Biochemist: Which surface of the bacterial chromosome partitioning protein ParB does this 63-residue minibinder cover?

The target sequence: MKHSTVRNGKRLIWKTERLWDLARDLEPFEVEVESFRELDQDCWFGSHKVPSLRNVAEHCRRINTADFSKPIILNEDGSLMDGGHRLCRALLEGQKHVMAVRFEKMPAPDKIEKPPDCAGGSDK

The starting binder: NHPMTRAEFLIRNIRILRSYLRQFRGLPRTAEILRLFIRQLVSALREETGGEGVEYYESFLND

The two are predicted to dock like this:
């Protein structure tokens, strides 16, 4: 499982297991569930994936089994880095807050890749 | 044969998810998750179109 983001024309990739290890000692704090713009973003079906029954069922399963014993992980700017399924579960259960940790300084990525040349074309 | 615009892609996916919402209405947790997915796509559609015509698709959340 990996997290990735694009910055300055490069794809930065972190292994989720490593993010977990690095986040272990961060101080958890409460954040309002409704404050995350990611709840209204096209995270899974807005760019190139068709919502097949298989894809929908997989996301449902991950939301329903999300583990609240671990905080969500935020980038330095407060945006979501890991825990989207936990956030969705918290929203659906009517929780007002979710526990989070935030990197004050982003850890070095595990990999740096060039974004695919057809990144815009693969939005189909 | 023309490529699908982003708005057309979003509308297609919203309609697919609405059809699942109707099929799985008897499963409350599944229906709530489907409404969340639809809300996310409607939000993206609003950004893509500047809000024109989005109310129709937003009404699918009431299913």

Structural biologist: Two binder helices cover a patch of helices and loop. Helix 1 follows the target's loop around Phe45 and Pro51. Helix 2 crosses a largely hydrophobic surface including the target's Trp44, Ile63 and Leu92, and reaches its acidic Asp40 and Asp42. The structures are predictions, and every effect on binding is a judgment computed from the predicted interface, not a measurement.

Biochemist: The first round is F9H+F37T. The binder's Phe9 lies along the target loop from Phe45 to His48, and its Phe37 meets the target's Trp44, Phe45, His59 and Ile63. What happens?

Structural biologist: Computed binding goes down sharply, and the binder cannot be placed reliably. Losing aromatic contact is a plausible cause, but this round cannot separate the two replacements.

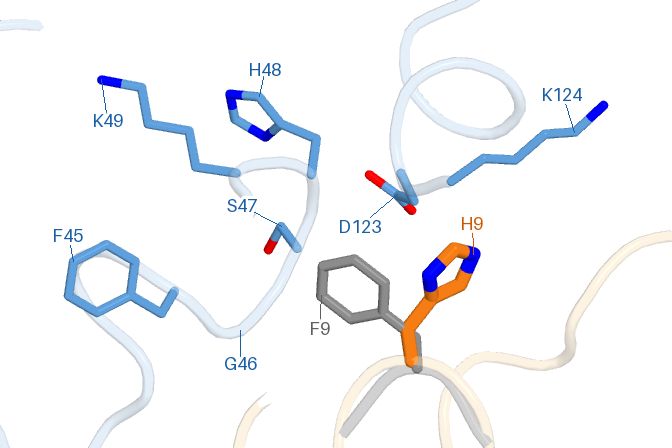
F9H overlaid on the earlier pose near target Phe45 to Lys49, with the old side chain gray, the new one orange and target residues blue. Here and below, any dashes link polar atoms that lie close in one sampled model; only those that persist from model to model count as bonds in the text.

Biochemist: What about L41W? Leu41, on binder helix 2, touches the target's Asp42 and Phe45.

Structural biologist: The modelled interaction gets much weaker. No dependable arrangement emerges, perhaps because tryptophan is too bulky to fit against the loop.

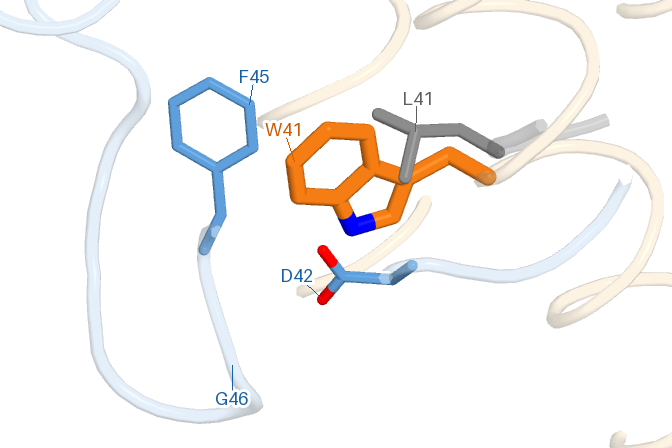
L41W beside target Asp42, Phe45 and Gly46.

Biochemist: And Y20F? The binder's Tyr20, on helix 1, hydrogen-bonds to the target backbone at Pro51 and Leu53, and rests against those residues, Ser52 and Val56.

Structural biologist: It underperforms in silico. Phenylalanine keeps the ring contacts but loses the hydrogen bonds, suggesting that the hydroxyl helps when an aromatic ring occupies this site.

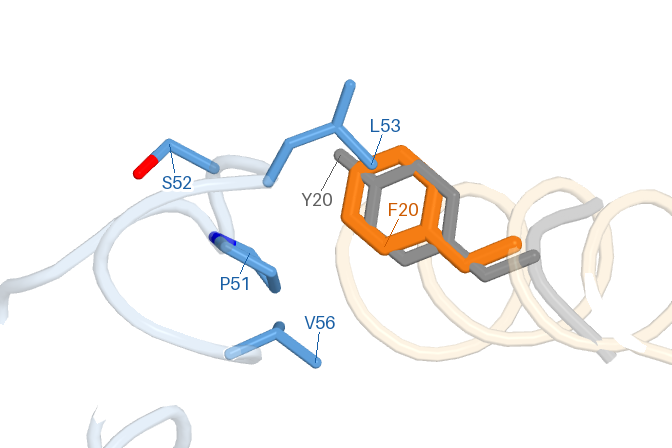
Y20F with target Pro51, Ser52, Leu53 and Val56.

Biochemist: On helix 2, the binder's Glu32 leans on the target's Leu92. How does E32Y fare?

Structural biologist: It is computed to be strongly unfavorable, leaving the binder's position uncertain. A rigid ring may fit poorly where the flexible, charged glutamate lies.

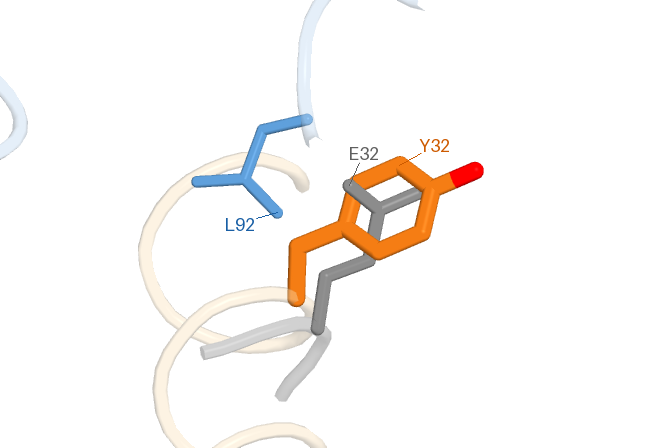
E32Y next to target Leu92.

Biochemist: F9S replaces the helix 1 ring that covers the target's Phe45, Gly46, Ser47 and His48. What follows?

Structural biologist: Computed binding goes up, and this becomes the current lead. Ser9 touches the target's Ser47 and hydrogen-bonds to its backbone, although the binder's Arg6, Asn13 and Gln40 each lose a bond to the target backbone. A small polar side chain probably suits this loop's accessible peptide groups.

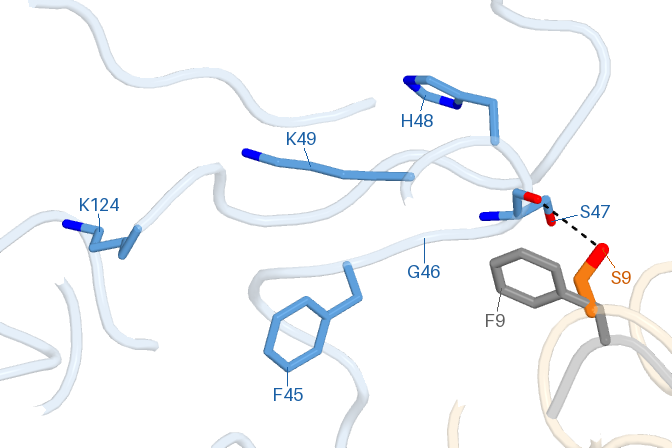
F9S beside the target loop from Phe45 to Lys49.

Biochemist: With Ser9 carried forward, the binder's Gln40 hydrogen-bonds to the backbone of target Glu38 and contacts Leu39 and Gln41. What does Q40R do?

Structural biologist: It underperforms badly in silico, with no trustworthy placement. Acidic target residues are nearby, but arginine's large charged tip may be hard to accommodate beside the target's Leu39.

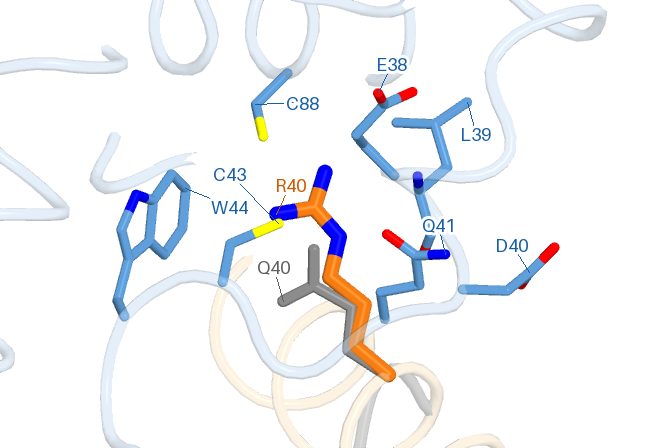
Q40R overlaid on the earlier pose, near target Glu38, Leu39, Asp40 and Gln41.

Biochemist: And A44R? The binder's Ala44, on helix 2, only grazes the target's Asp40 and Asp42.

Structural biologist: Computed binding is about the same, so alanine stays. Arginine finds no lasting partner, a reminder that nearby opposite charges do not guarantee a salt bridge.

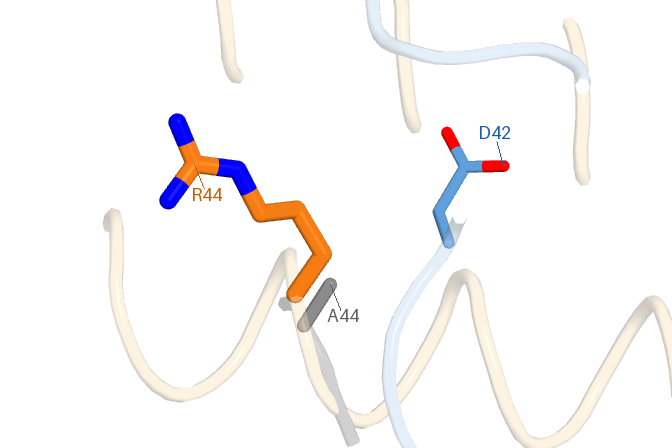
A44R near target Asp42.

Biochemist: F37W enlarges the binder ring seated among the target's Trp44, Phe45, His59 and Ile63. How does it compare?

Structural biologist: The modelled interaction gets weaker. Tryptophan keeps those neighbors and adds the target's Val56 and Cys60, while the binder's Arg29 loses contact with target Leu92. The larger ring may nudge helix 2 out of position.

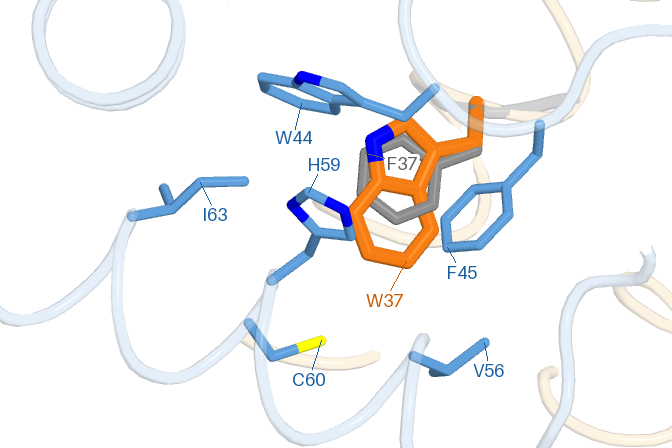
F37W among target Trp44, Phe45, Val56, His59, Cys60 and Ile63.

Biochemist: What about I33H+L36M? On helix 2, Ile33 touches the target's Cys60, Ile63 and Leu92, and the binder's Leu36 touches target Cys88.

Structural biologist: Computed binding drops steeply, and the complex is poorly defined. Putting polar histidine on a hydrophobic surface could be responsible, though methionine may contribute too.

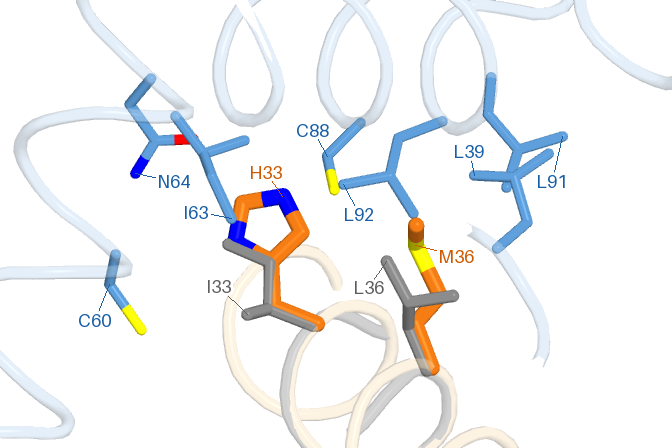
I33H+L36M overlaid on the earlier pose, near target Cys60, Ile63, Cys88 and Leu92.

Biochemist: F37L puts leucine where the binder's phenylalanine meets target Trp44, Phe45, His59 and Ile63. What is the result?

Structural biologist: It is computed to be very unfavorable, with no clear docking position. Since tryptophan also falls short, this site seems to prefer an aromatic ring of phenylalanine's size.

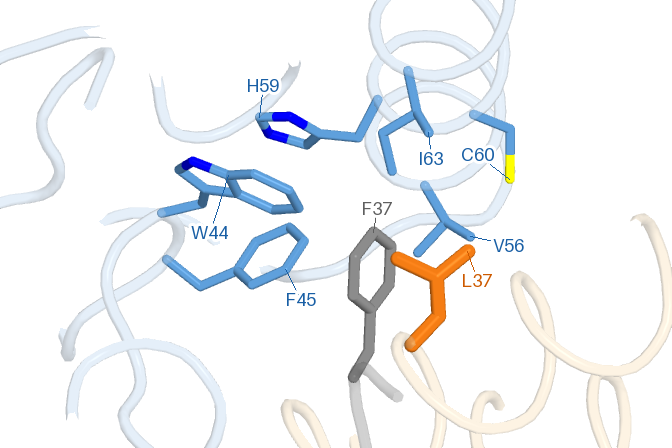
F37L with target Trp44, Phe45, His59 and Ile63.

Biochemist: On helix 1, the binder's Leu17 sits against the target's Pro51. And L17F?

Structural biologist: That underperforms the current lead in silico. The ring also reaches target Phe45 and Val56, but the binder's Leu41 loses target Phe45, and binder Arg29 loses target Leu92. The new contacts appear to come at the expense of existing ones.

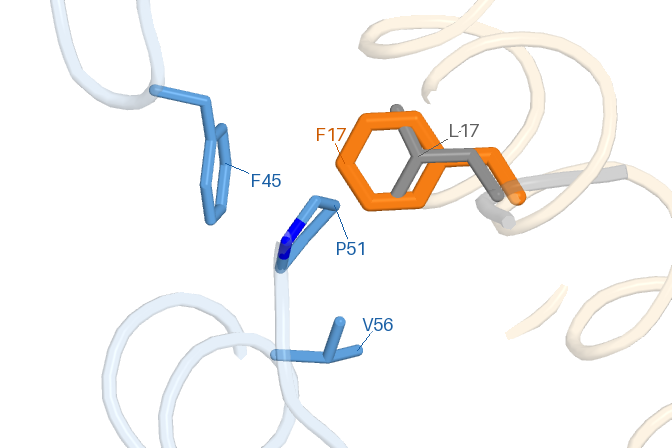
L17F beside target Phe45, Pro51 and Val56.

Biochemist: What does A44L do to the binder, given alanine's faint contact with target Asp40 and Asp42?

Structural biologist: The modelled interaction becomes far weaker, and no reliable pose remains. A branched hydrophobic group may be a poor match for this acidic edge.

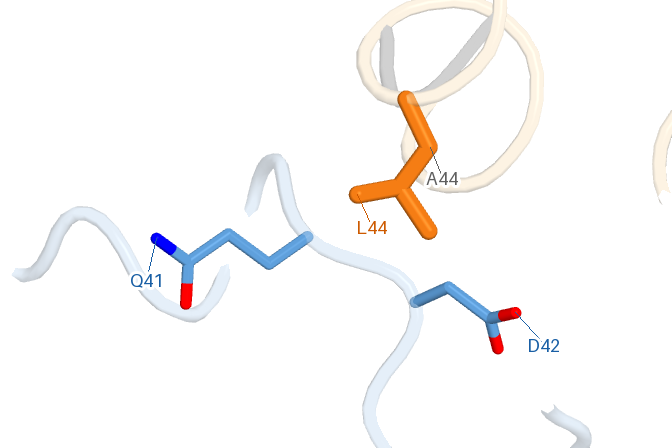
A44L overlaid on the earlier pose, near target Gln41 and Asp42.

Biochemist: Q40M removes the binder amide that bonds to the backbone of target Glu38, beside Leu39 and Gln41. How does that go?

Structural biologist: It outperforms in silico and joins F9S in the current lead. Methionine gives up the hydrogen bond and lies against the target's Leu39. A flexible, nonpolar chain plausibly suits that leucine better than glutamine or arginine does.

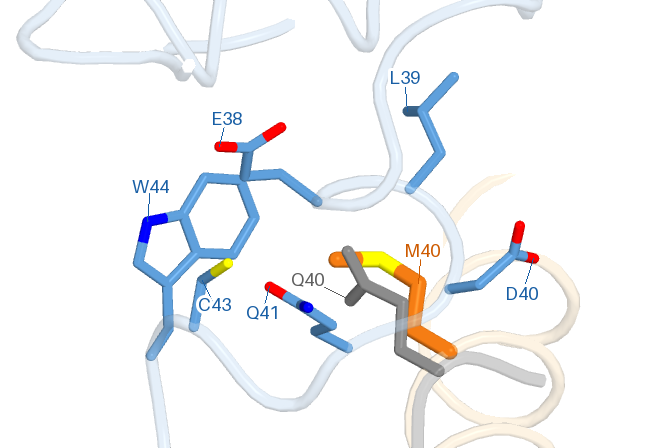
Q40M with target Glu38, Leu39, Asp40 and Gln41.

Biochemist: The binder's Arg6, on helix 1, now just brushes target Asp42 and Ser47. What about R6F?

Structural biologist: Computed binding goes down a long way. Phenylalanine touches target Ser47, while the binder's Arg29 and Glu32 both lose target Leu92. Removing a positive charge near the target's Asp42 may alter how the whole binder sits.

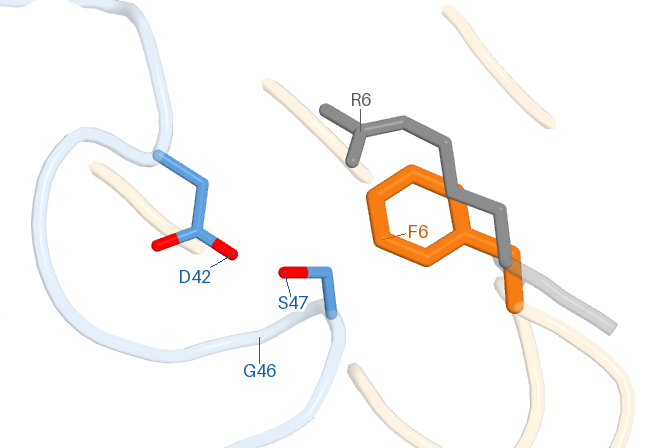
R6F near target Asp42, Gly46 and Ser47.

Biochemist: And S19I, at a helix 1 position with no consistent target contact?

Structural biologist: The modelled interaction is essentially unchanged, and serine stays. Isoleucine finds no partner either. Hydrogen bonds appear from binder Arg12 to the backbone of target Gly46 and from binder Asn13 to target Asp42, without evident benefit.

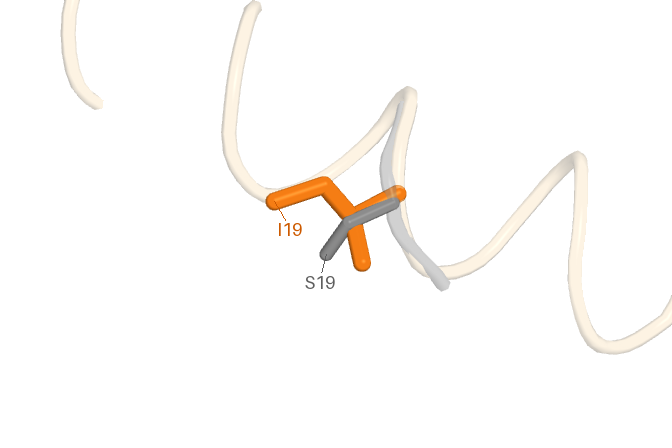
S19I, with no target residue close enough to be drawn.

Biochemist: Next is Y20E+F24Y. The binder's Tyr20 bonds to the target backbone at Pro51 and Leu53 and contacts Ser52, Leu53 and Val56; binder Phe24 also touches that leucine.

Structural biologist: The pair is computed to be highly unfavorable, and the binder has no settled position. A carboxylate beside the target's Leu53 and Val56 could be costly, but neither replacement is isolated.

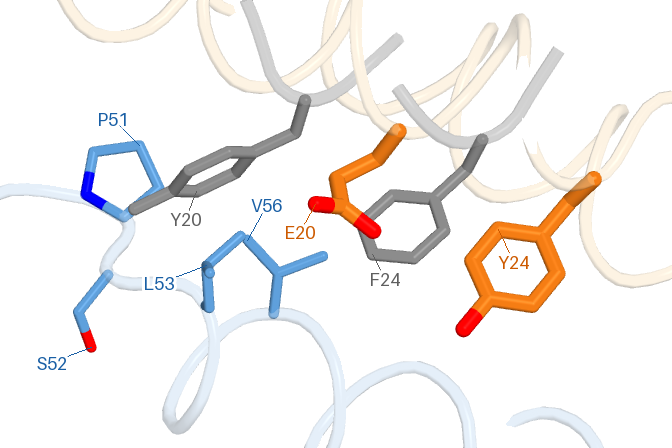
Y20E+F24Y beside target Pro51, Ser52, Leu53 and Val56.

Biochemist: In the current lead, Ala44 rests on the target's Gln41. What does A44P bring?

Structural biologist: Computed binding holds roughly level, so it is not kept. Proline skims target Asp40 and Asp42, while the binder's Ser9 and Arg12 gain bonds to the target loop's backbone. Proline often disrupts helices, and the contacts do not clearly explain its tolerance here.

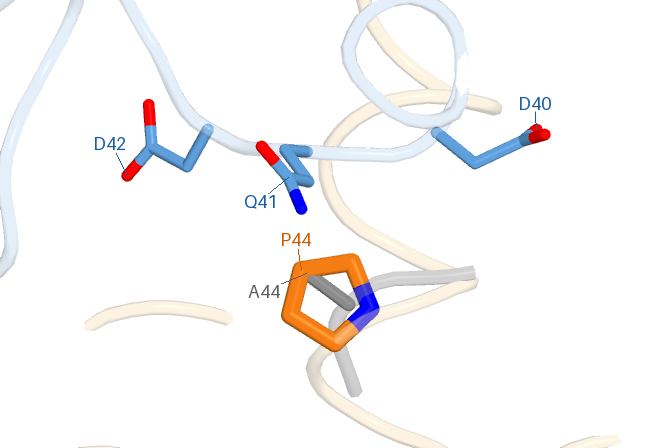
A44P near target Asp40, Gln41 and Asp42.

Biochemist: How about E32V, shortening the binder side chain that lies on target Leu92?

Structural biologist: It underperforms by a wide margin in silico, without a credible pose. Both valine and tyrosine fare poorly, so glutamate's charge, flexibility or helix-forming tendency may matter more than its modest contact suggests.

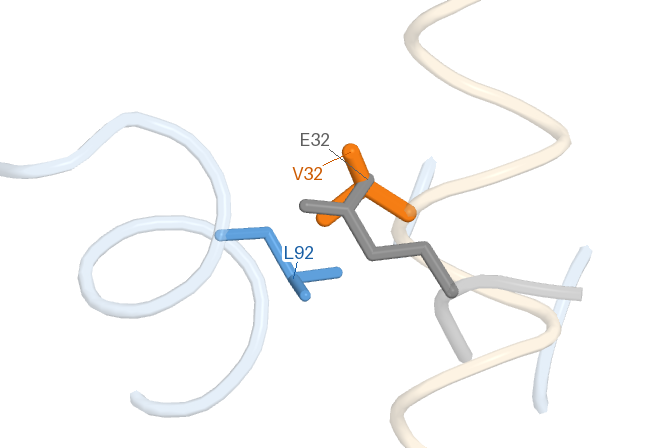
E32V next to target Leu92.

Biochemist: And Y20L+A44E? The binder's Tyr20 has its bonds to the backbone of target Pro51 and Leu53, alongside Ser52 and Val56, while binder Ala44 touches target Gln41.

Structural biologist: The modelled interaction gets stronger, making this the current lead. Leu20 contacts only target Val56. Glu44 touches target Gln41, hydrogen-bonds to the backbone of Asp42, and makes a backbone-to-backbone bond with Asp40. The binder's Arg6 and Ser9 also gain bonds to the target backbone, although its Leu41 loses target Phe45. The new bonds may outweigh those lost with tyrosine, but neither replacement can be credited alone.

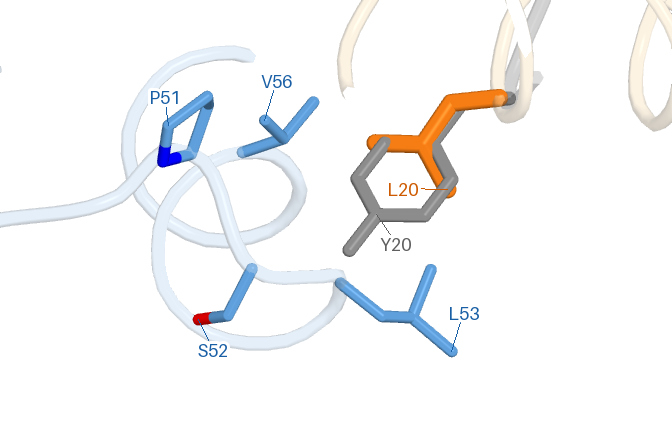
Y20L with target Pro51, Ser52, Leu53 and Val56.

Biochemist: Which design comes out best overall?

Structural biologist: The one carrying F9S+Y20L+Q40M+A44E, which far outperforms the start in silico and has a confidently predicted interface.

Its sequence: NHPMTRAESLIRNIRILRSLLRQFRGLPRTAEILRLFIRMLVSELREETGGEGVEYYESFLND

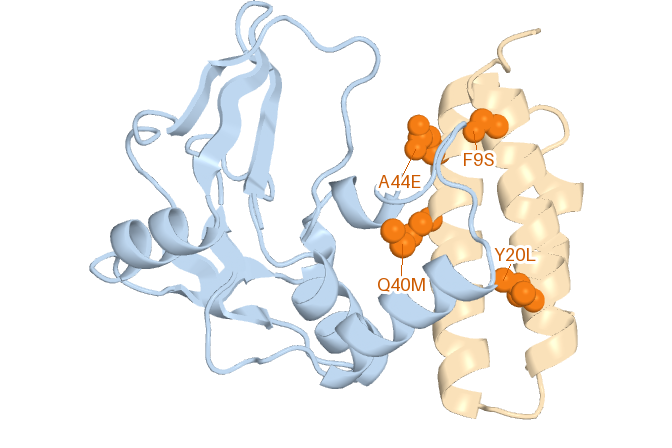
The whole final complex, with the target pale blue, the binder pale orange and the side chains of F9S+Y20L+Q40M+A44E as orange spheres.

Biochemist: So what does this target want from a binder?

Structural biologist: The predictions favor a closely fitted hydrophobic face on helix 2. That means phenylalanine at binder position 37, against target Trp44, Phe45, His59 and Ile63, flanked by the binder's aliphatic Ile33, Leu36 and Leu41, with Met40 on target Leu39. On helix 1, the nonpolar Ile16, Leu17, Leu20 and Phe24 cover the target's Val50, Pro51, Leu53 and Val56.

Around that core, they favor polar groups that reach the target's backbone. The binder's Ser9, Arg12 and Asn13 engage the target loop at Gly46 and Ser47, while binder Arg6 and Glu44 engage target Asp42, though Glu44 is supported only together with Leu20. The binder also keeps Glu32, and forms salt bridges from Arg29 to target Glu93 and from Glu47 to target Arg37.

In the binder, the predictions argue against bulkier aromatics at 17, 37 and 41, leucine at 37 or 44, arginine at 40, phenylalanine at 6 or 20, and valine or tyrosine at 32. On this surface, they favor side chains of matching size and polarity over ones that simply touch more of the target.